Engineer: The target is the flagellar protein FliT from Pantoea: MTEQDMQLLRDVLIGEATLAILNDNTRVSWPGILNKLNSFLKTESDIHRIDALKLAINDVSDEIKRRDALQRSAMGEFTMNSTDSYDDLTWH

The starting binder is: SKKRLLRRLKAGRKTLVSVYDMAFKRNPNPYDENYEAIAFAIKHVARAMKILKSMIAAIEAAGGQDDD

In silico complex, binder last:
Amino acid sequence: MTEQDMQLLRDVLIGEATLAILNDNTRVSWPGILNKLNSFLKTESDIHRIDALKLAINDVSDEIKRRDALQRSAMGEFTMNSTDSYDDLTWH
Amino acid sequence: SKKRLLRRLKAGRKTLVSVYDMAFKRNPNPYDENYEAIAFAIKHVARAMKILKSMIAAIEAAGGQDDD
């Protein structure tokens, strides 16, 4: 499977997560997308789809971090979680 | 078969078009706190739709169509 095929699969899986949210008649949100992708990962057995799900989850997590950083900068708010060791958990 | 592969690719693309329409046309409110999450989803869906369209066109060009 090529890297282009992996990118396509990642994008398709984000679309499927979005469809699942819309079918639940709920609003599309960062936690919503993340929850659907994690749910898919728990039942997925295909190695390529598992890898694509992990990439999609990582992309969503990065966008959440960016959003949280902008909110902290705009509000001048301290957060207790700014020093967590996330790097060790997601580092390949 | 090639015919079955084309049908699956076209069905997958049609599904993504439906997601795009529902997410974009019904909720493009820049004041929605979820606007950025919606834009992210739309961006990835649109990219997948474009790639699938190119793949379908390439397969049709390479192998001919029974619907010519």

Analyst: All structures and binding effects here are computed, not measured.

Engineer: The first trial changes binder histidine 44 to asparagine and leucine 52 to methionine. His44 hydrogen-bonds to target Asp11 and rests against it and Ile14; Leu52 touches target Leu8. Does this damage binding?

Analyst: It does; predicted binding suffers greatly, and no reliable pose emerges. Asparagine may fit poorly beside target Ile14, but either replacement could be responsible.

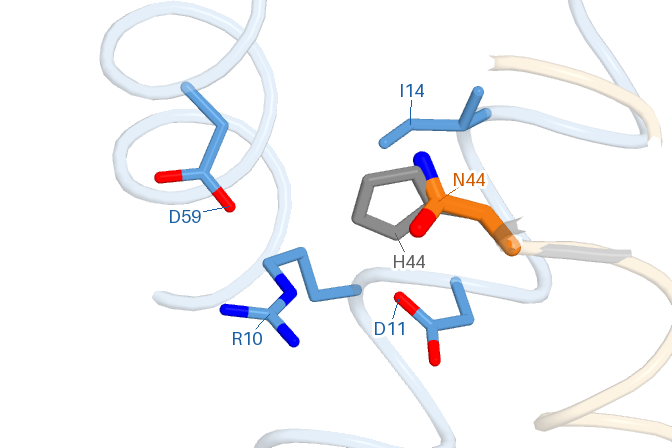
Histidine 44 to asparagine, with the old side chain gray, the new one orange, and target residues including Asp11 and Ile14 blue. In every panel, a dashed line is a polar contact in that particular model; the text counts only contacts that most of the models share.

Engineer: Histidine 44 to asparagine now accompanies alanine 48 to leucine. Both original residues touch target Asp11. Is this a poorer binder than the running best?

Analyst: Yes, a far poorer one in prediction, with uncertain placement. Leucine may crowd the target's aspartate, though the shared asparagine is also suspect.

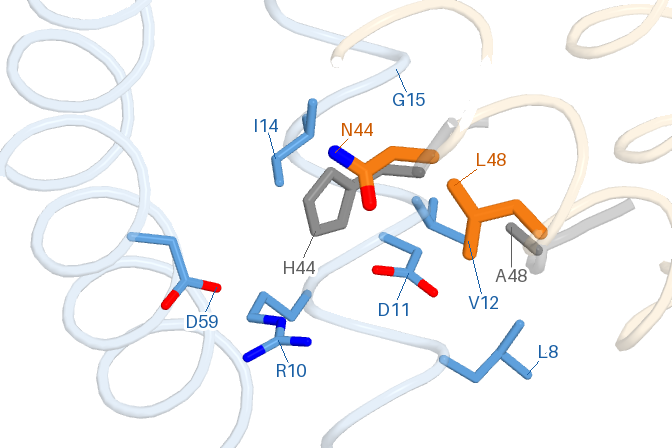
Alanine 48 to leucine and histidine 44 to asparagine, overlaid on the earlier pose near target Asp11 and Ile14.

Engineer: Take valine 19 to isoleucine, glutamate 33 to proline, glutamate 36 to serine and phenylalanine 40 to leucine. Binder Val19 touches target Thr18 and Leu19, the glutamates make little contact, and Phe40 nestles among target Ile14, Trp30, Val60 and Glu63. How does this rank?

Analyst: Far below the running best in predicted binding, without a dependable pose. Leucine may underfill the ring's largely hydrophobic site, although nothing isolates its effect.

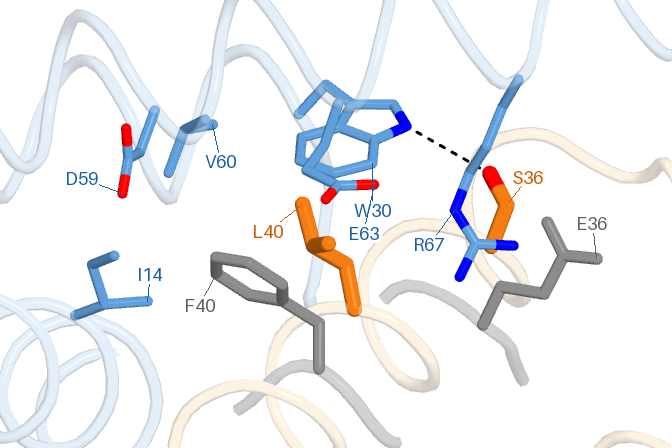
Phenylalanine 40 to leucine and glutamate 36 to serine, near target Ile14, Trp30 and Arg67.

Engineer: Assess whether alanine 37 to isoleucine with leucine 52 to glutamine damages binding. The alanine lies against target Ser29 and Trp30, the leucine against target Leu8.

Analyst: It does; modelled binding suffers, and the new contacts are uncertain. Branched isoleucine may need too much room, while polar glutamine may cover the target's leucine poorly.

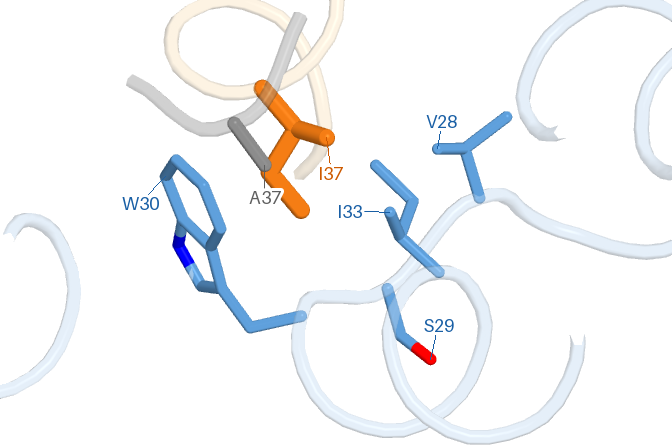
Alanine 37 to isoleucine, beside target Ser29 and Trp30.

Engineer: Next come glutamate 36 to phenylalanine and alanine 41 to tyrosine. The glutamate grazes target Trp30 and Arg67; the alanine meets target Thr18. Is this a poorer binder?

Analyst: Yes, it is predicted to be much poorer, with no settled pose. An aromatic ring replacing alanine's methyl could hold the binder's second helix away from the target.

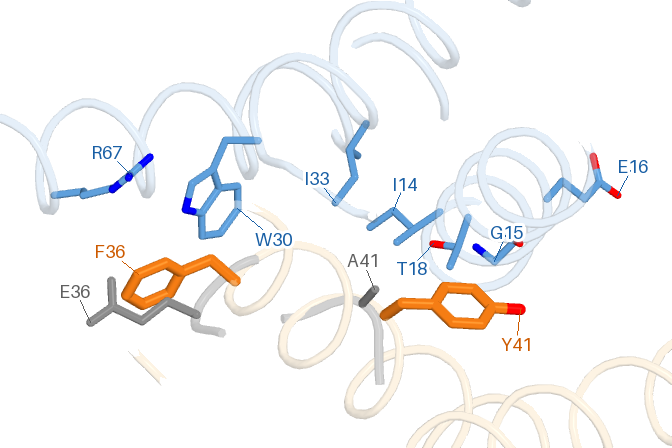
Alanine 41 to tyrosine and glutamate 36 to phenylalanine, overlaid on the earlier pose near target Thr18, Trp30 and Arg67.

Engineer: Where does valine 19 to tryptophan with alanine 37 to aspartate rank? The valine contacts target Thr18 and Leu19, the alanine target Ser29 and Trp30.

Analyst: Far below the running best in computed binding, and its placement is unclear. Burying aspartate's charge is probably costly, and the added tryptophan may not fit.

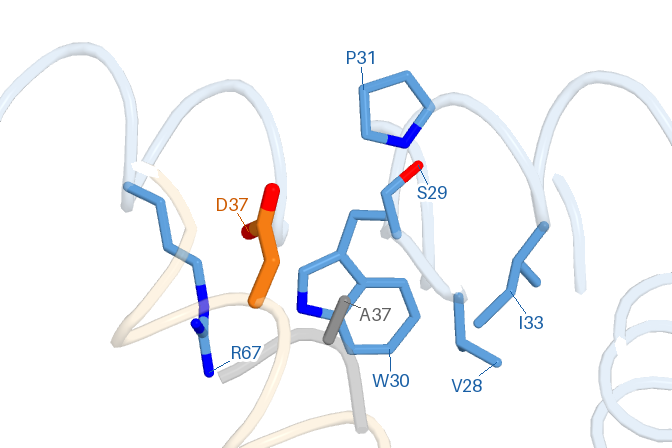
Alanine 37 to aspartate, near target Ser29 and Trp30.

Engineer: Consider alanine 41 to methionine and arginine 47 to histidine. The alanine touches target Thr18; the arginine forms a salt bridge with target Asp11, near the target's like-charged Arg10. Does binding suffer?

Analyst: It does, in prediction. Binder Met41 reaches target Thr18 and Ile33, but binder Phe40 loses target Ile14, suggesting that added bulk displaces the neighboring ring. Binder His47 trades the salt bridge for a possibly weaker hydrogen bond.

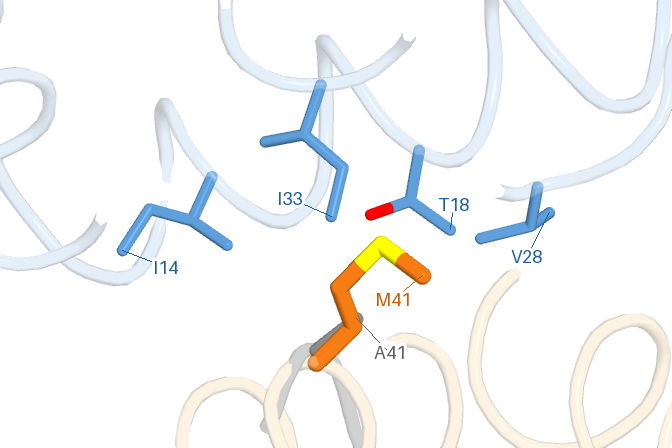
Alanine 41 to methionine, near target Thr18 and Ile33.

Engineer: Does glutamate 36 to glutamine with histidine 44 to serine make a poorer binder? The glutamate skims target Trp30 and Arg67; the histidine hydrogen-bonds to target Asp11 and touches Ile14.

Analyst: No, a far better one by prediction, and it becomes the running best. Binder Gln36 hydrogen-bonds to target Arg67, while Ser44 keeps the histidine's packing partners without its hydrogen bond. The pose shifts: binder Arg8, Leu9 and Thr15 gain target Glu16, Val12 and Leu19 respectively, as binder Val19 and Met22 lose their earlier contacts. The smaller serine may let the first helix settle differently, but both replacements could contribute.

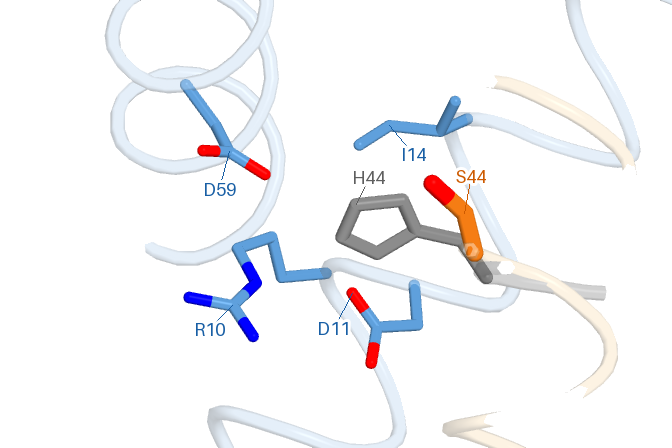
Histidine 44 to serine, beside target Asp11 and Ile14.

Engineer: From there, how does alanine 37 to serine with serine 44 to threonine rank? Binder Ala37 touches target Ser29 and Trp30; binder Ser44 touches target Asp11 and Ile14.

Analyst: Far below the running best in predicted binding, with no trustworthy pose. The additions are small, but a buried hydroxyl at 37 or branching at 44 might upset close packing.

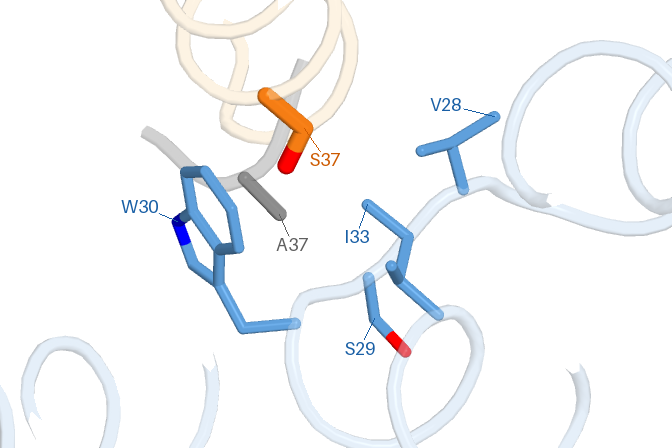
Alanine 37 to serine, beside target Ser29 and Trp30.

Engineer: Alanine 37 to serine returns with alanine 41 to glycine, removing the methyl against target Thr18. Is that damaging?

Analyst: It is; computed binding drops sharply, leaving the pose unresolved. Glycine may loosen the helix and leave a gap, though the serine could also explain it.

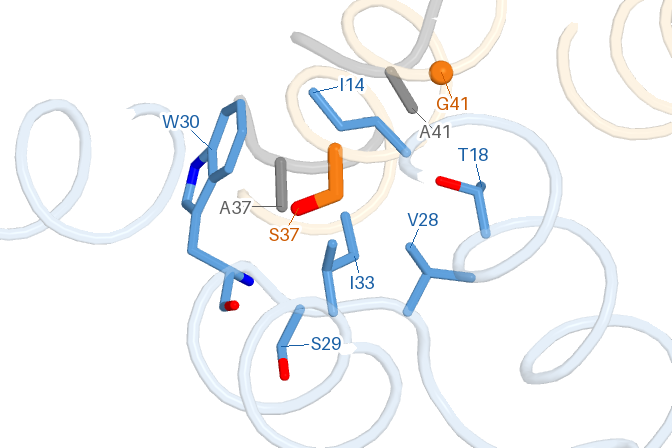
Alanine 37 to serine and alanine 41 to glycine, near target Trp30 and Thr18.

Engineer: Now take tyrosine 31 to arginine and arginine 47 to glutamate. The loop tyrosine has no lasting contact; binder Arg47 bridges to target Asp11 and Asp59. Is this a poorer binder?

Analyst: Yes, far poorer as modelled. Binder Glu47 only brushes target Asp11, binder Arg31 finds no steady partner, and the first helix reverts to its starting contacts. Repulsion between glutamate and the target's aspartates is a likely cause.

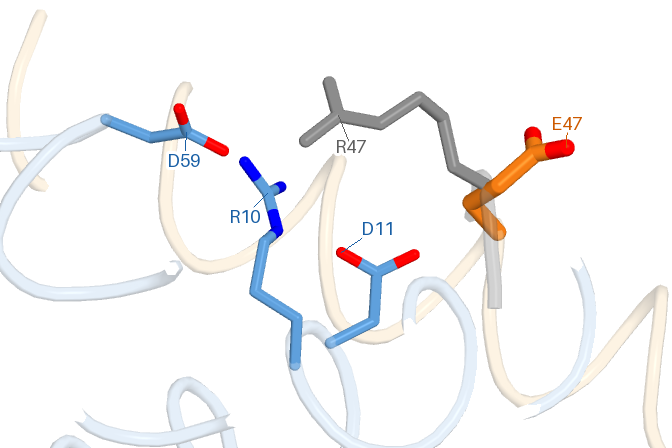
Arginine 47 to glutamate, near target Arg10, Asp11 and Asp59.

Engineer: Rank valine 19 to lysine, isoleucine 38 to glutamate, phenylalanine 40 to histidine and alanine 41 to leucine together. The originals touch, respectively, the target's Leu22, Val28, the site around Trp30, and Thr18.

Analyst: Predicted binding falls far below the running best, without a credible pose. Three hydrophobic side chains turn polar or charged and a small one grows; any could spoil the packing.

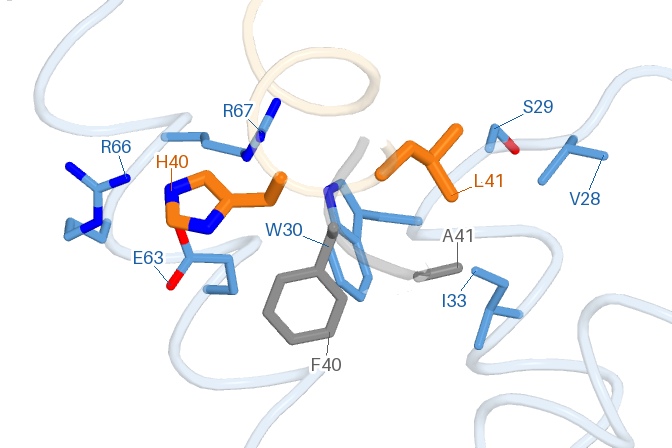
Phenylalanine 40 to histidine and alanine 41 to leucine, with target Trp30, Ile33 and Glu63.

Engineer: Assess methionine 22 to lysine, alanine 23 to phenylalanine, asparagine 34 to glutamine and serine 44 to lysine. The first two lack steady contacts, the asparagine grazes the target's Arg27 to Ser29 loop, and the serine touches target Asp11 and Ile14. Does binding suffer?

Analyst: It doesn't; predicted binding improves, and all four enter the running best. In a shifted pose, binder Lys44 keeps the serine's partners and adds a salt bridge to target Asp59. Binder Gln34 and Glu33 hydrogen-bond to the backbone of target Val28 and Trp30 respectively. Longer reach at 34 and 44 plausibly helps, with lysine supplying both a slender hydrocarbon stem and a positive tip.

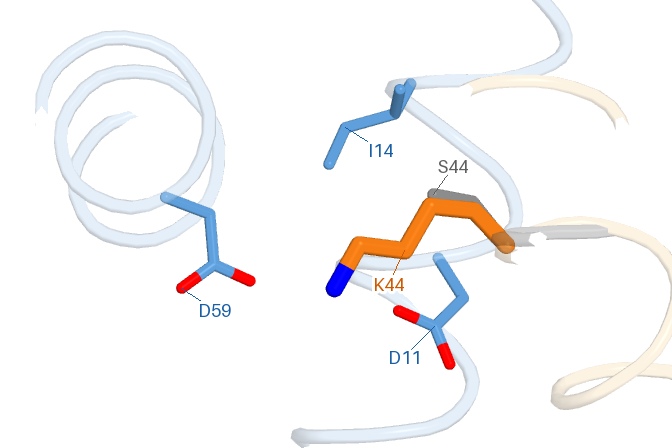
Serine 44 to lysine, near target Asp11, Ile14 and Asp59.

Engineer: Next are arginine 8 to glutamate, phenylalanine 23 to alanine, glutamine 34 to asparagine and lysine 44 to histidine. The arginine pairs with target Glu16, the glutamine holds the target loop, and the lysine pairs with target Asp59; the phenylalanine has no steady partner. Is this a poorer binder?

Analyst: Yes, much poorer in prediction. Both salt bridges and the glutamine's hydrogen bond disappear, and the first helix shifts. Binder Glu8 is probably repelled by target Glu16, compounding the other losses.

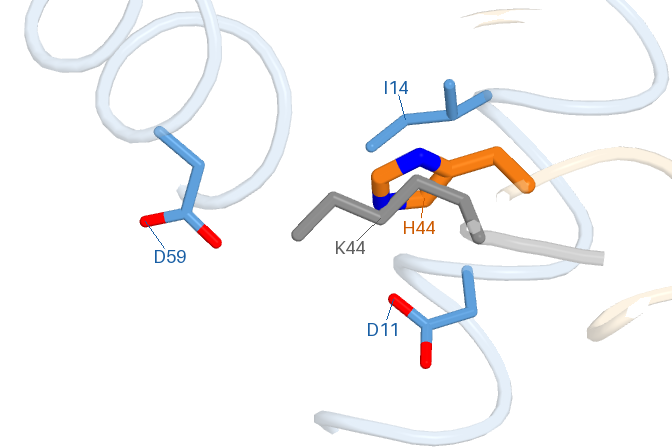
Lysine 44 to histidine, near target Asp11, Ile14 and Asp59.

Engineer: How do glutamine 34 to leucine, alanine 37 to isoleucine, phenylalanine 40 to asparagine and isoleucine 51 to valine rank together? The glutamine holds target Arg27 and Val28, the next two touch target Trp30, and binder Ile51 meets target Gln4, Gln7 and Leu8.

Analyst: Far below the running best in modelled binding, with placement uncertain. Leucine's side chain cannot hydrogen-bond, and asparagine probably leaves the aromatic site underfilled, though the effects are inseparable.

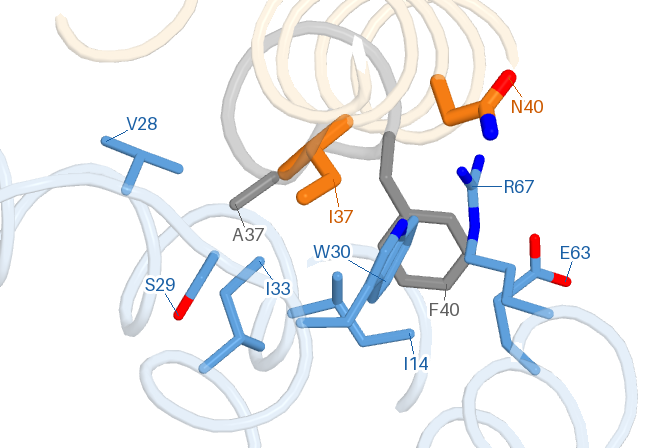
Phenylalanine 40 to asparagine and alanine 37 to isoleucine, near target Ile14 and Trp30.

Engineer: Consider valine 19 to phenylalanine, glutamine 34 to asparagine, lysine 44 to serine and aspartate 68 to asparagine. The first three engage target Leu22, Val28 and Asp59 respectively; the aspartate has no stable contact. Is binding damaged?

Analyst: It is; predicted binding weakens. Binder Phe19 still touches target Leu22, but the shorter residues at 34 and 44 lose the hydrogen bond and salt bridge, again suggesting that reach matters there.

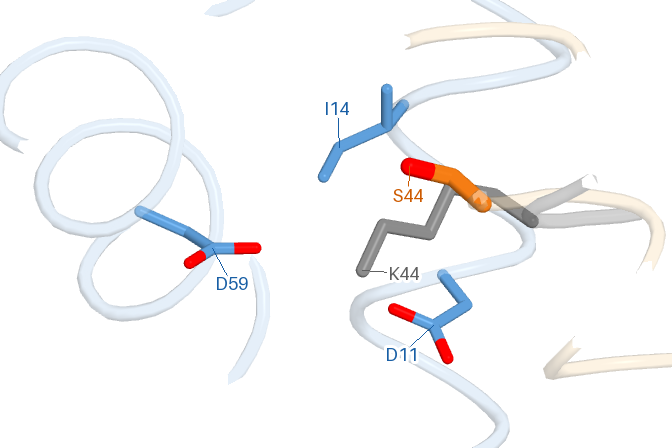
Lysine 44 to serine, near target Asp11, Ile14 and Asp59.

Engineer: Does arginine 13 to tyrosine with tyrosine 35 to leucine make a poorer binder? Neither original residue consistently touches the target.

Analyst: No, a better one in prediction, so both join the running best. Neither new residue makes steady contact, so the contacts do not explain the gain.

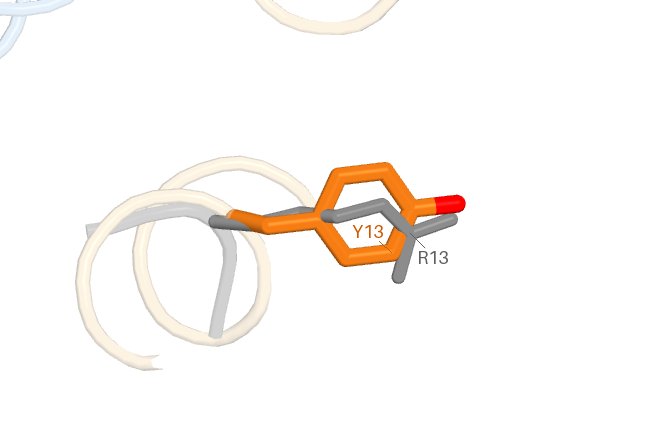
Arginine 13 to tyrosine, with no target residue close enough to draw.

Engineer: Rank arginine 8 to lysine, valine 19 to tyrosine, glutamate 33 to serine and methionine 55 to tyrosine together. Their respective target partners are Glu16; Leu22; Ser29 and Trp30; and Gln4, Asp5 and Leu8.

Analyst: About level in predicted binding, so the running best stays. Binder Tyr19 and Tyr55 keep the packing, and Tyr55 adds hydrogen bonding to target Asp5, but the salt bridge at 8 and hydrogen bond at 33 vanish. Gains and losses may cancel.

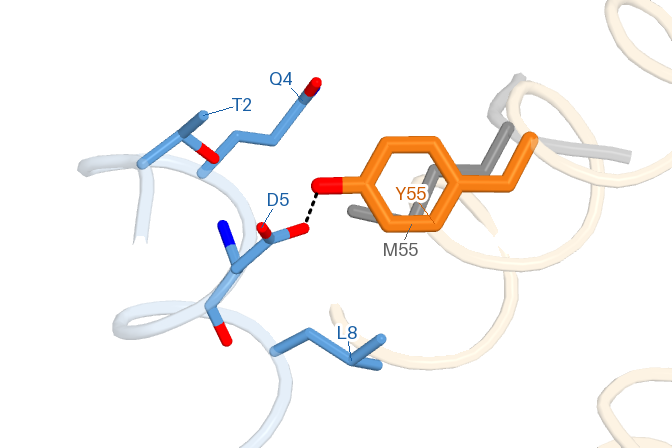
Methionine 55 to tyrosine, near target Gln4, Asp5 and Leu8.

Engineer: Which design is best overall?

Analyst: The one carrying Tyr13, Lys22, Phe23, Gln34, Leu35, Gln36 and Lys44, with a confidently modelled interface and far better predicted binding than the start: SKKRLLRRLKAGYKTLVSVYDKFFKRNPNPYDEQLQAIAFAIKKVARAMKILKSMIAAIEAAGGQDDD

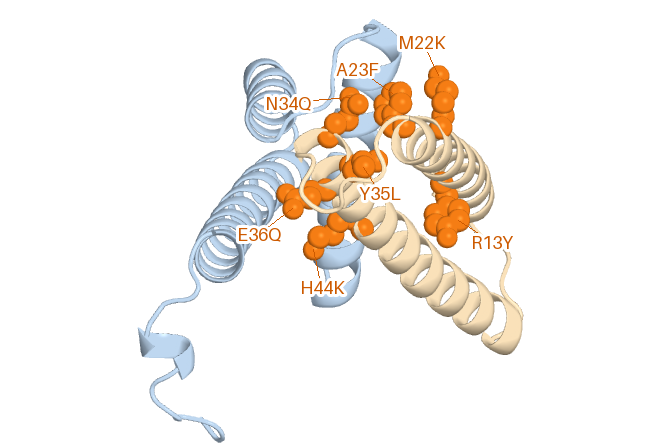
The final complex, with the target pale blue, the binder pale orange and side chains differing from the start as orange spheres.

Engineer: What does this target want from a binder?

Analyst: The predictions favor a closely fitting second helix, with aromatic Phe40 among target Ile14, Trp30 and Val60, and small alanines at 37 and 41. Hydrophobic Ile38 on the binder covers target Val28, while binder Ile51, Leu52 and Met55 cover target Leu8. From the first helix, binder Leu9, Thr15, Leu16 and Val19 line the target from Val12 to Leu22.

Around that core, they favor positive side chains at binder 8, 44 and 47, facing target Glu16, Asp59 and Asp11, and binder Asp32 facing target Arg27. Binder Glu33 and Gln34 reach the target's backbone, and Gln36 lies against target Arg67.

They disfavor bulk or polarity at 37, bulk or glycine at 41, smaller or polar residues at 40, and negative charge at 8 or 47. Since replacements always come in groups, each single-position preference remains an inference.